The target was a polyhydroxyalkanoic acid system protein from Planctomycetia, or possibly one domain of it.

Target sequence: MPKVSVHVAHDKQPDDALAIVQPALEKTVRDFQGRDLEVDWQDTRGTFSFKSMAFTIKGHVAIQDEAVVVDIDLPFAAMMFKEKAEKALKKNISRAFEQA

Starting nanobody, numbered sequentially along the chain: QVQLVESGGGLAKPGGSLRLSCVATGTTISPYVMGWYRQAPGKDRELVAEIASDGITNYADSVKGRFTISRDDAKNAVYLQMSDLKSEDTAVYYCNIYIFSGSDDYPKVDAYWGQGTRVTVSS

Predicted complex (target, then binder):
């Protein structure tokens, strides 16, 4: 199963980093015509899902002390989106931390 | 300019069938995901069915087993075969296509919509 994996460094406290990452995830989902985004946070780890086009997409986000890590499982039929999704997600998260 | 034209709507009785067609101009559909949505009076637009370029489909639970989406890339068209129609299926049906947009640095996906075709199911 193809995977999107993004690692973005940050220098924020965990609660602040979470507050910055959530809108960046939402924007990335919107950039790819996503809907029904649900994130289930347990402390600084989140499991999320959304629907985009013909696909149901699931992933994980982890707020670490020095970085945010996001992993997304793509169905093989969505492999054409892998590089674009990685680039968009990394850019949106990086921009969110730069502007915070 | 991308345009989508739906046809095949009309009046049907409960238990009846209709076949909707959507023809695209201004782009080839082969690399893209296409779909059908519907909007009943006073309701939000909702997904009915989608079909990816490789034929993978997704259906709303309310239409599974009754509706079938298909595509014909040579004719630049997508279809919705509706069977066992119910009054709850009464709506305007919209075809859509999802096309890559933005730039290589800021990629995104845009949706384009047809003007819709009306389906009325009544006894």
């Amino acid at each position: 199963m193809p995977k999107v994996s993004v690692h973005v460094a940050h220098d924020k406290q965990p609660d602040d980093a979470l507050a910055i990452v959530q809108p960046a995830l939402e924007k990335t989902v919107r950039d790819f015509q996503g809907r029904d985004l649900e994130v289930d946070w347990q402390d600084t780890r989140g499991t999320f899902s959304f629907k985009s086009m013909a696909f149901t997409i699931k992933g994980h986000v982890a707020i670490q002390d020095e970085a945010v890590v996001v992993d997304i499982d793509l169905p093989f039929a969505a492999m054409m989106f892998k590089e674009k999704a990685e680039k968009a997600l990394k850019k949106n998260i990086s921009r969110a931390f730069e502007q915070a | 300019q991308v345009q989508l034209v739906e046809s095949g709507g009309g009046l049907a009785k409960p238990g009846g069938s209709l076949r909707l067609s959507c023809v695209a101009t201004g782009t080839t559909i082969s690399p893209y995901v296409m779909g059908w949505y519907r909007q009943a009076p006073g309701k939000d637009r909702e997904l009915v069915a989608e079909i990816a370029s490789d034929g993978i489909t997704n259906y709303a639970d309310s239409v599974k087993g009754r509706f079938t989406i298909s595509r014909d890339d040579a004719k630049n068209a997508v279809y919705l075969q509706m069977s066992d129609l119910k009054s709850e299926d009464t709506a305007v049906y919209y075809c859509n296509i999802y096309i890559f947009s933005g730039s290589d640095d800021y990629p995104k996906v845009d949706a384009y919509w047809g003007q819709g075709t009306r389906v009325t199911v009544s006894s």

All structures and binding effects described here were predicted by computation, and none was measured.

## Mutant 1: P107K

In this model, P107K appeared to leave the binder worse at binding the target. In the starting design, P107 of CDR3 rested against the target's helical residues K84 and A88, whereas the mutant could not be placed reliably. Lysine probably cost the loop rigidity while bringing a positive charge close to the target's K84. The starting design remained the baseline.

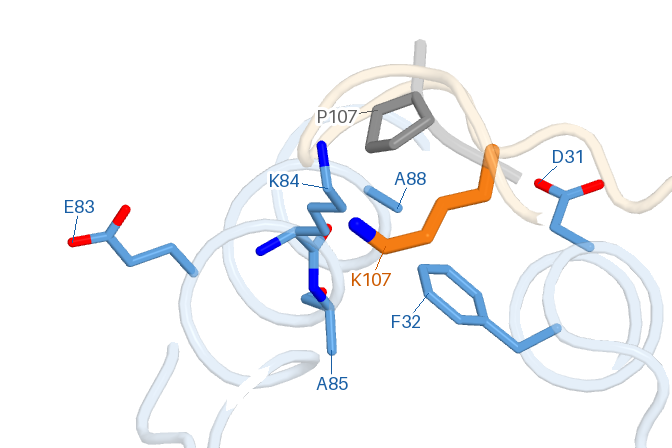
P107K overlaid on the earlier design's pose near target D31, F32, K84 and A88, with the old side chain gray, the new one orange and target residues blue. The close-ups each come from a single predicted structure, whose polar contacts are dashed; the description keeps to bonds found in a majority of the models.

## Mutant 2: D54V and N58D

There was reason to expect that D54V and N58D, both in CDR2, together made binding stronger. N58 had only grazed the target's R35, M53 and A54, but D58 formed a salt bridge with R35 and packed against A54. V54 largely lost the aspartate's contact with target A77, while the binder's P107 gained one with target K87. The new charge pair was the likeliest explanation, although neither mutation was tested alone. This mutant became the baseline.

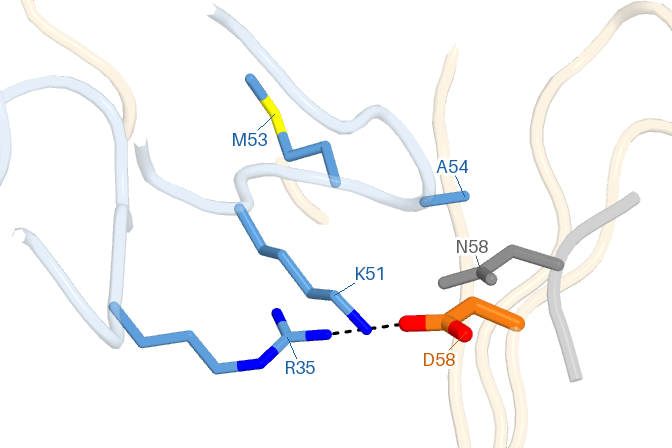
N58D beside target R35, K51, M53 and A54.

## Mutant 3: P107K on the new baseline

Once P107K was introduced into this background, the predicted interaction weakened sharply. The proline had now lain against target K84, K87 and A88, and its replacement again left the binding geometry uncertain. With two target lysines nearby, charge repulsion was a plausible contributor.

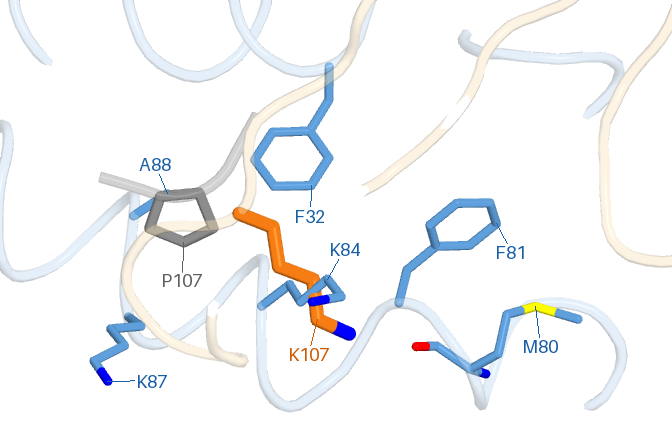
P107K overlaid on the earlier design's pose near target K84, K87 and A88.

## Mutant 4: F100L

The F100L mutant had a far lower predicted affinity than the baseline. F100, in CDR3, had packed against target F81 and K84, and no dependable complex emerged with leucine. The smaller side chain may have covered this surface less well than a flat ring, at least with the rest of the loop unchanged.

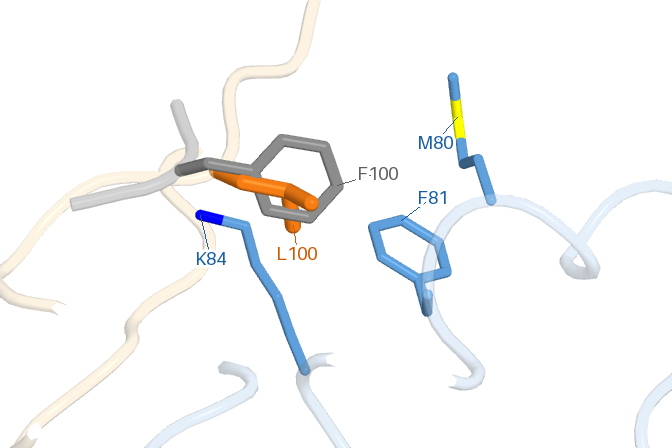
F100L beside target M80, F81 and K84.

## Mutant 5: D104Q and P107Y

In the model, D104Q with P107Y appeared to leave the binder much worse at binding. D104 had made a hydrogen bond involving the backbone with target K87, and P107 had fitted against the same helix. The mutant's position was unresolved. Either losing an acid near the target's lysines or replacing a compact ring with a bulky one could have been responsible.

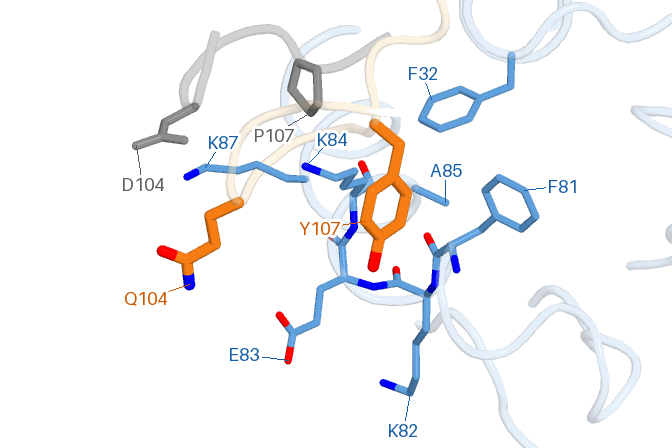
P107Y and D104Q overlaid on the earlier design's pose near target F32, F81, K84 and K87.

## Mutant 6: Y98W

Y98W was expected to make binding weaker. The CDR3 tyrosine had lain against target Q33 and M53, but the tryptophan mutant had no well-defined placement. Its larger double ring may have been difficult to accommodate there.

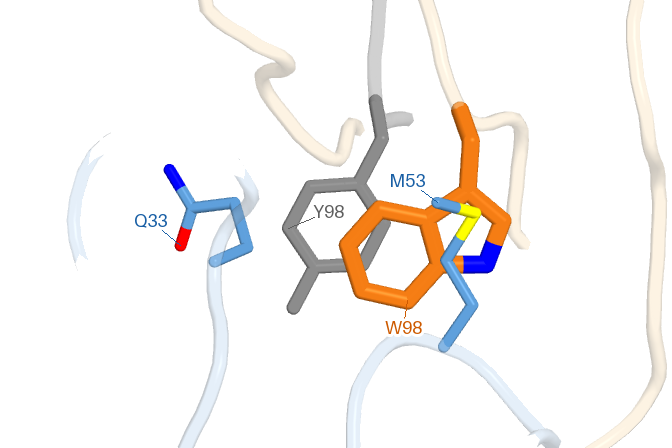
Y98W beside target Q33 and M53.

## Mutant 7: F100Y

With F100Y in place, the modelled interaction weakened, and the arrangement of the complex became uncertain. Tyrosine retained the ring that had met target F81 and K84, so the added hydroxyl was presumably too bulky or too polar for this largely hydrophobic contact.

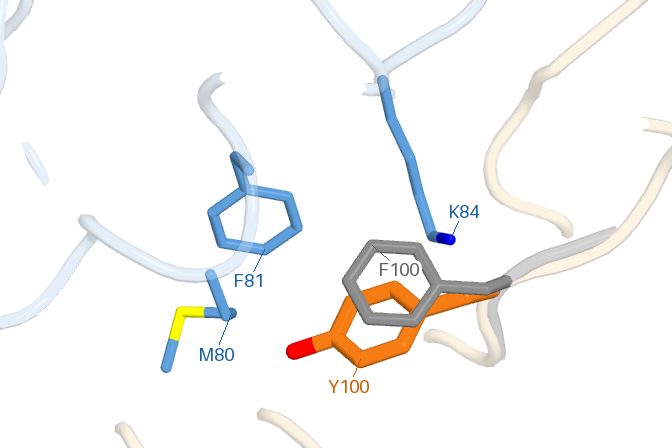
F100Y beside target M80, F81 and K84.

## Mutant 8: V33I and D105P

Predicted affinity was far lower for V33I with D105P than for the baseline. V33, in CDR1, had packed against target M53, whereas D105, in CDR3, had only brushed K91. No trustworthy pose was obtained. Isoleucine might have crowded the methionine, or proline might have distorted the loop.

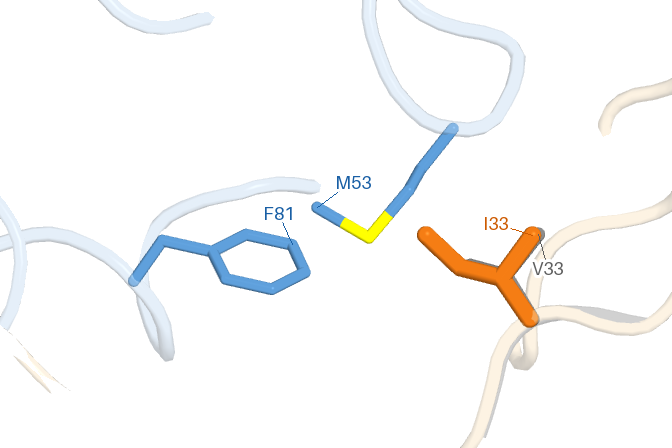
V33I overlaid on the earlier design's pose near target M53 and F81.

## Mutant 9: D110E

In this model, D110E appeared to leave binding no better or worse. Both acids made only marginal contact with target Q33, so lengthening this CDR3 side chain evidently added little. The baseline was retained.

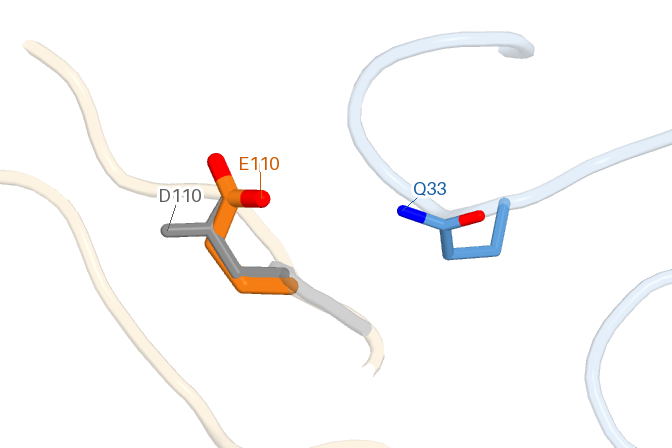
D110E beside target Q33.

## Mutant 10: V33I and P107V

There was reason to expect that V33I with P107V made binding much weaker. The original residues had contacted target M53 and the K84, K87 and A88 patch, respectively, and the mutant could not be positioned with certainty. Valine is uncharged and close to proline in size, which hinted that backbone constraint mattered at 107, but V33I could equally have caused the loss.

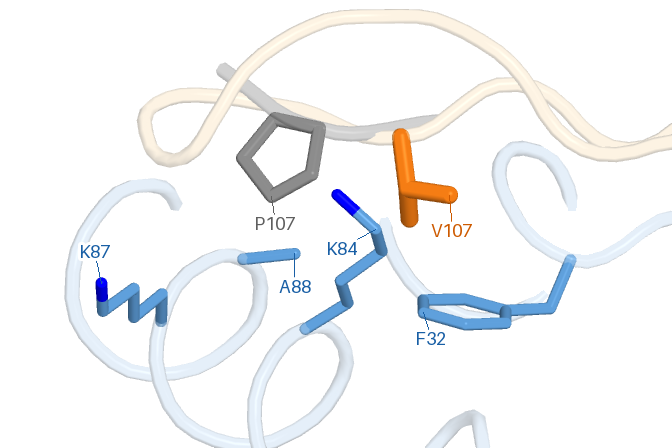
P107V beside target F32, K84, K87 and A88.

## Mutant 11: V33N and D105L

Once V33N and D105L were introduced, the computed interaction weakened greatly. No reliable geometry showed what replaced the valine's packing on target M53 or the aspartate's slight contact with K91. Asparagine may have fitted poorly beside the methionine, and leucine removed a negative charge near a lysine-rich helix, but these effects could not be separated.

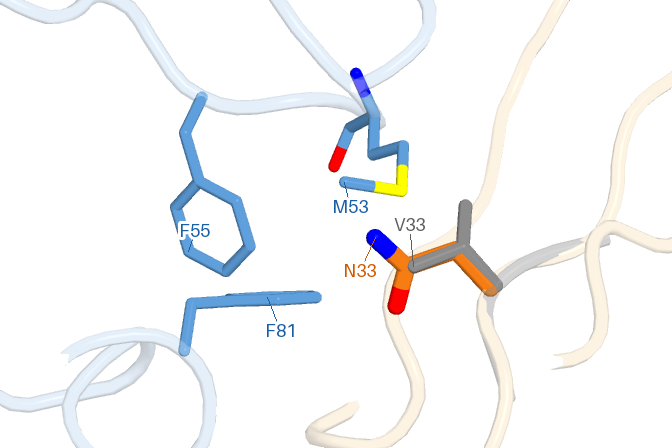
V33N overlaid on the earlier design's pose near target M53, F55 and F81.

## Mutant 12: F100L and D110M

The mutant combining F100L and D110M was similar to the baseline in predicted affinity and was not carried forward. L100 kept the phenylalanine's contacts with target F81 and K84, M110 remained at the fringe of Q33, and the binder's D104 gained a salt bridge with target K84. Since F100L alone had fared far worse, D110M apparently compensated, perhaps by shifting the loop. Its own contacts did not explain how.

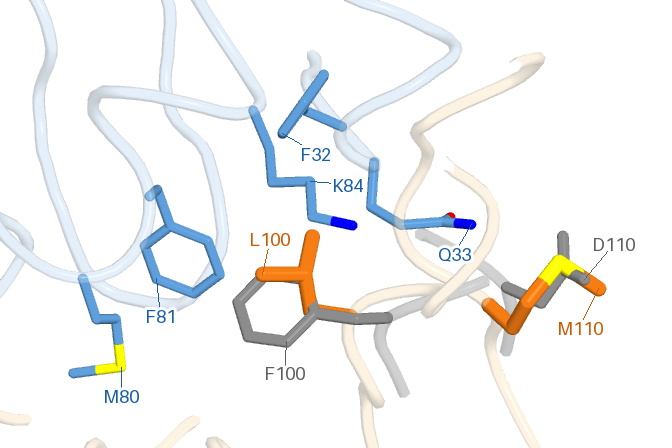
F100L and D110M beside target Q33, M80, F81 and K84.

## Mutant 13: P107A and K108I

P107A with K108I appeared, in the model, to leave the binder worse at binding. P107 had rested on target K84, K87 and A88, and K108 against target D31, while the mutant's pose was indeterminate. The loss could have reflected a more flexible loop, removal of a positive charge beside an acid, or both.

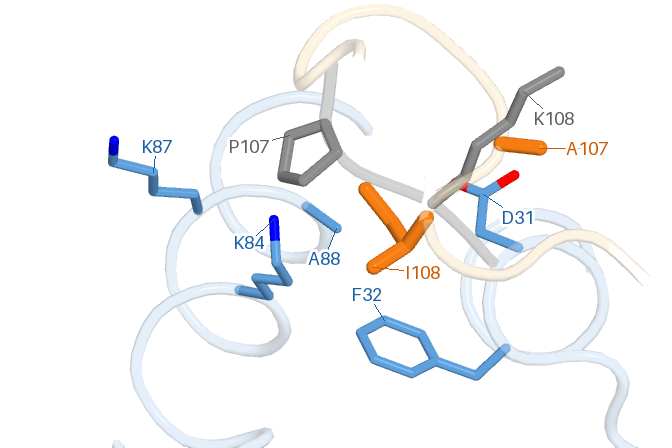
K108I and P107A beside target D31, F32, K84, K87 and A88.

## Mutant 14: V33W and F100Q

V33W with F100Q was expected to make binding much weaker, and it yielded no convincing complex. Tryptophan added considerable bulk where valine had met target M53, and glutamine put a polar amide where phenylalanine had met F81 and K84. Either could have disrupted hydrophobic packing.

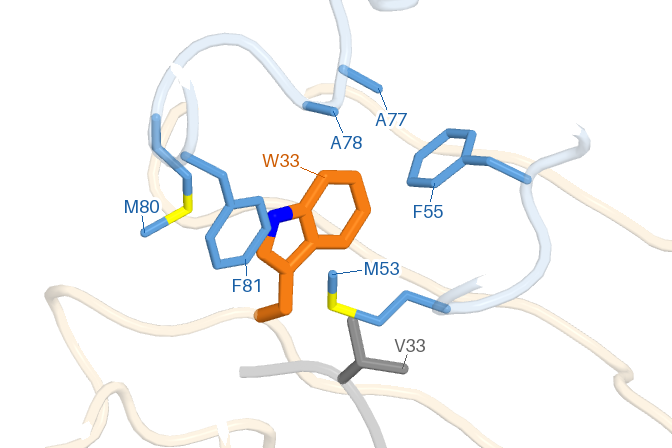
V33W beside target M53, F55, A77 and F81.

## Mutant 15: V33S and Y106D

Once V33S and Y106D were introduced, the predicted interaction strengthened greatly. S33 preserved the packing against target M53 and added a hydrogen bond to its backbone, suggesting that a small hydroxyl suited this site. Y106, in CDR3, had lain against target K91 and R95. D106 kept only the K91 contact and approached the like-charged target D31, although an acid might still have complemented the basic helix. Neither mutation was isolated, and both passed into the new baseline.

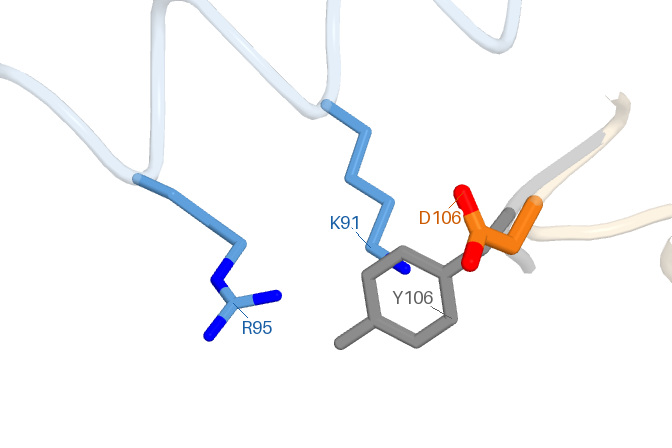
Y106D beside target K91 and R95.

## Mutant 16: Y32H

The Y32H mutant had a higher predicted affinity than the baseline and was adopted. Neither tyrosine nor histidine at this CDR1 position touched the target consistently, but the binder's F100 gained contacts with target F32 and M53. The effect was therefore probably indirect, with the smaller ring perhaps letting CDR3 settle closer.

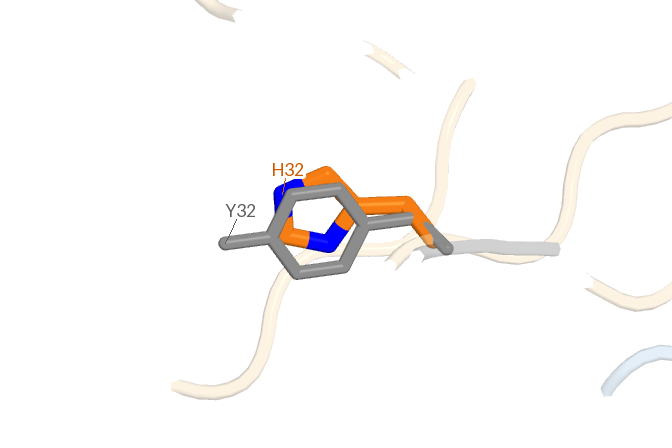
Y32H, with no target residue near enough to be drawn.

## The final design and the target's preferences

The best design carried Y32H, V33S, D54V, N58D and Y106D. It had a confidently modelled interface and was predicted to bind far better than the starting nanobody.

Final sequence: QVQLVESGGGLAKPGGSLRLSCVATGTTISPHSMGWYRQAPGKDRELVAEIASVGITDYADSVKGRFTISRDDAKNAVYLQMSDLKSEDTAVYYCNIYIFSGSDDDPKVDAYWGQGTRVTVSS

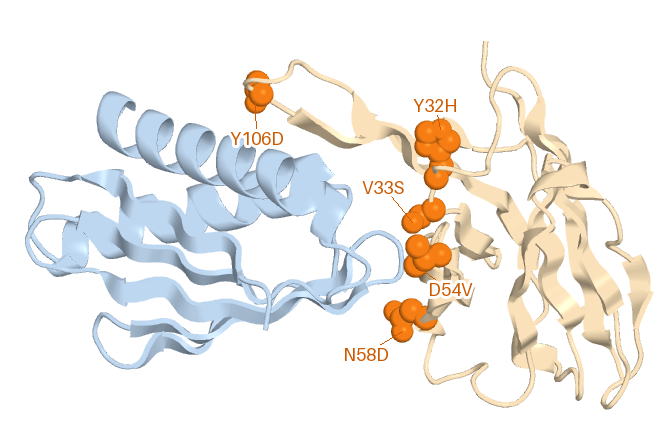
The final complex, with the target pale blue, the binder pale orange and side chains differing from the start shown as orange spheres.

The predictions favored a binder that enclosed target M53 with a small hydrogen-bonding serine at 33, a tyrosine at 98 and a phenylalanine at 100, the last also reaching target F32, F81 and K84. Acids suited the neighboring basic residues: binder E50 and D58 both paired with target R35, and D58 also with K51. Binder A52 and I56 provided nonpolar cover for target F55. In CDR3, proline was preferred at 107 against target K84, K87 and A88, while V109 made backbone hydrogen bonds with target D31 and Q33. Away from direct contact, histidine was favored over tyrosine at binder position 32.

The clearest substitutions to avoid, on these predictions, were lysine at 107, tryptophan at 98, and tyrosine at 100, where leucine was tolerated only alongside D110M. Isoleucine, asparagine and tryptophan at 33, and the other replacements of P107, also fared poorly, although always in company with a second mutation. The final model still placed binder D106 near target D31 and binder K108 near target K27, so like charges were tolerated at those sites, without evidence that they helped.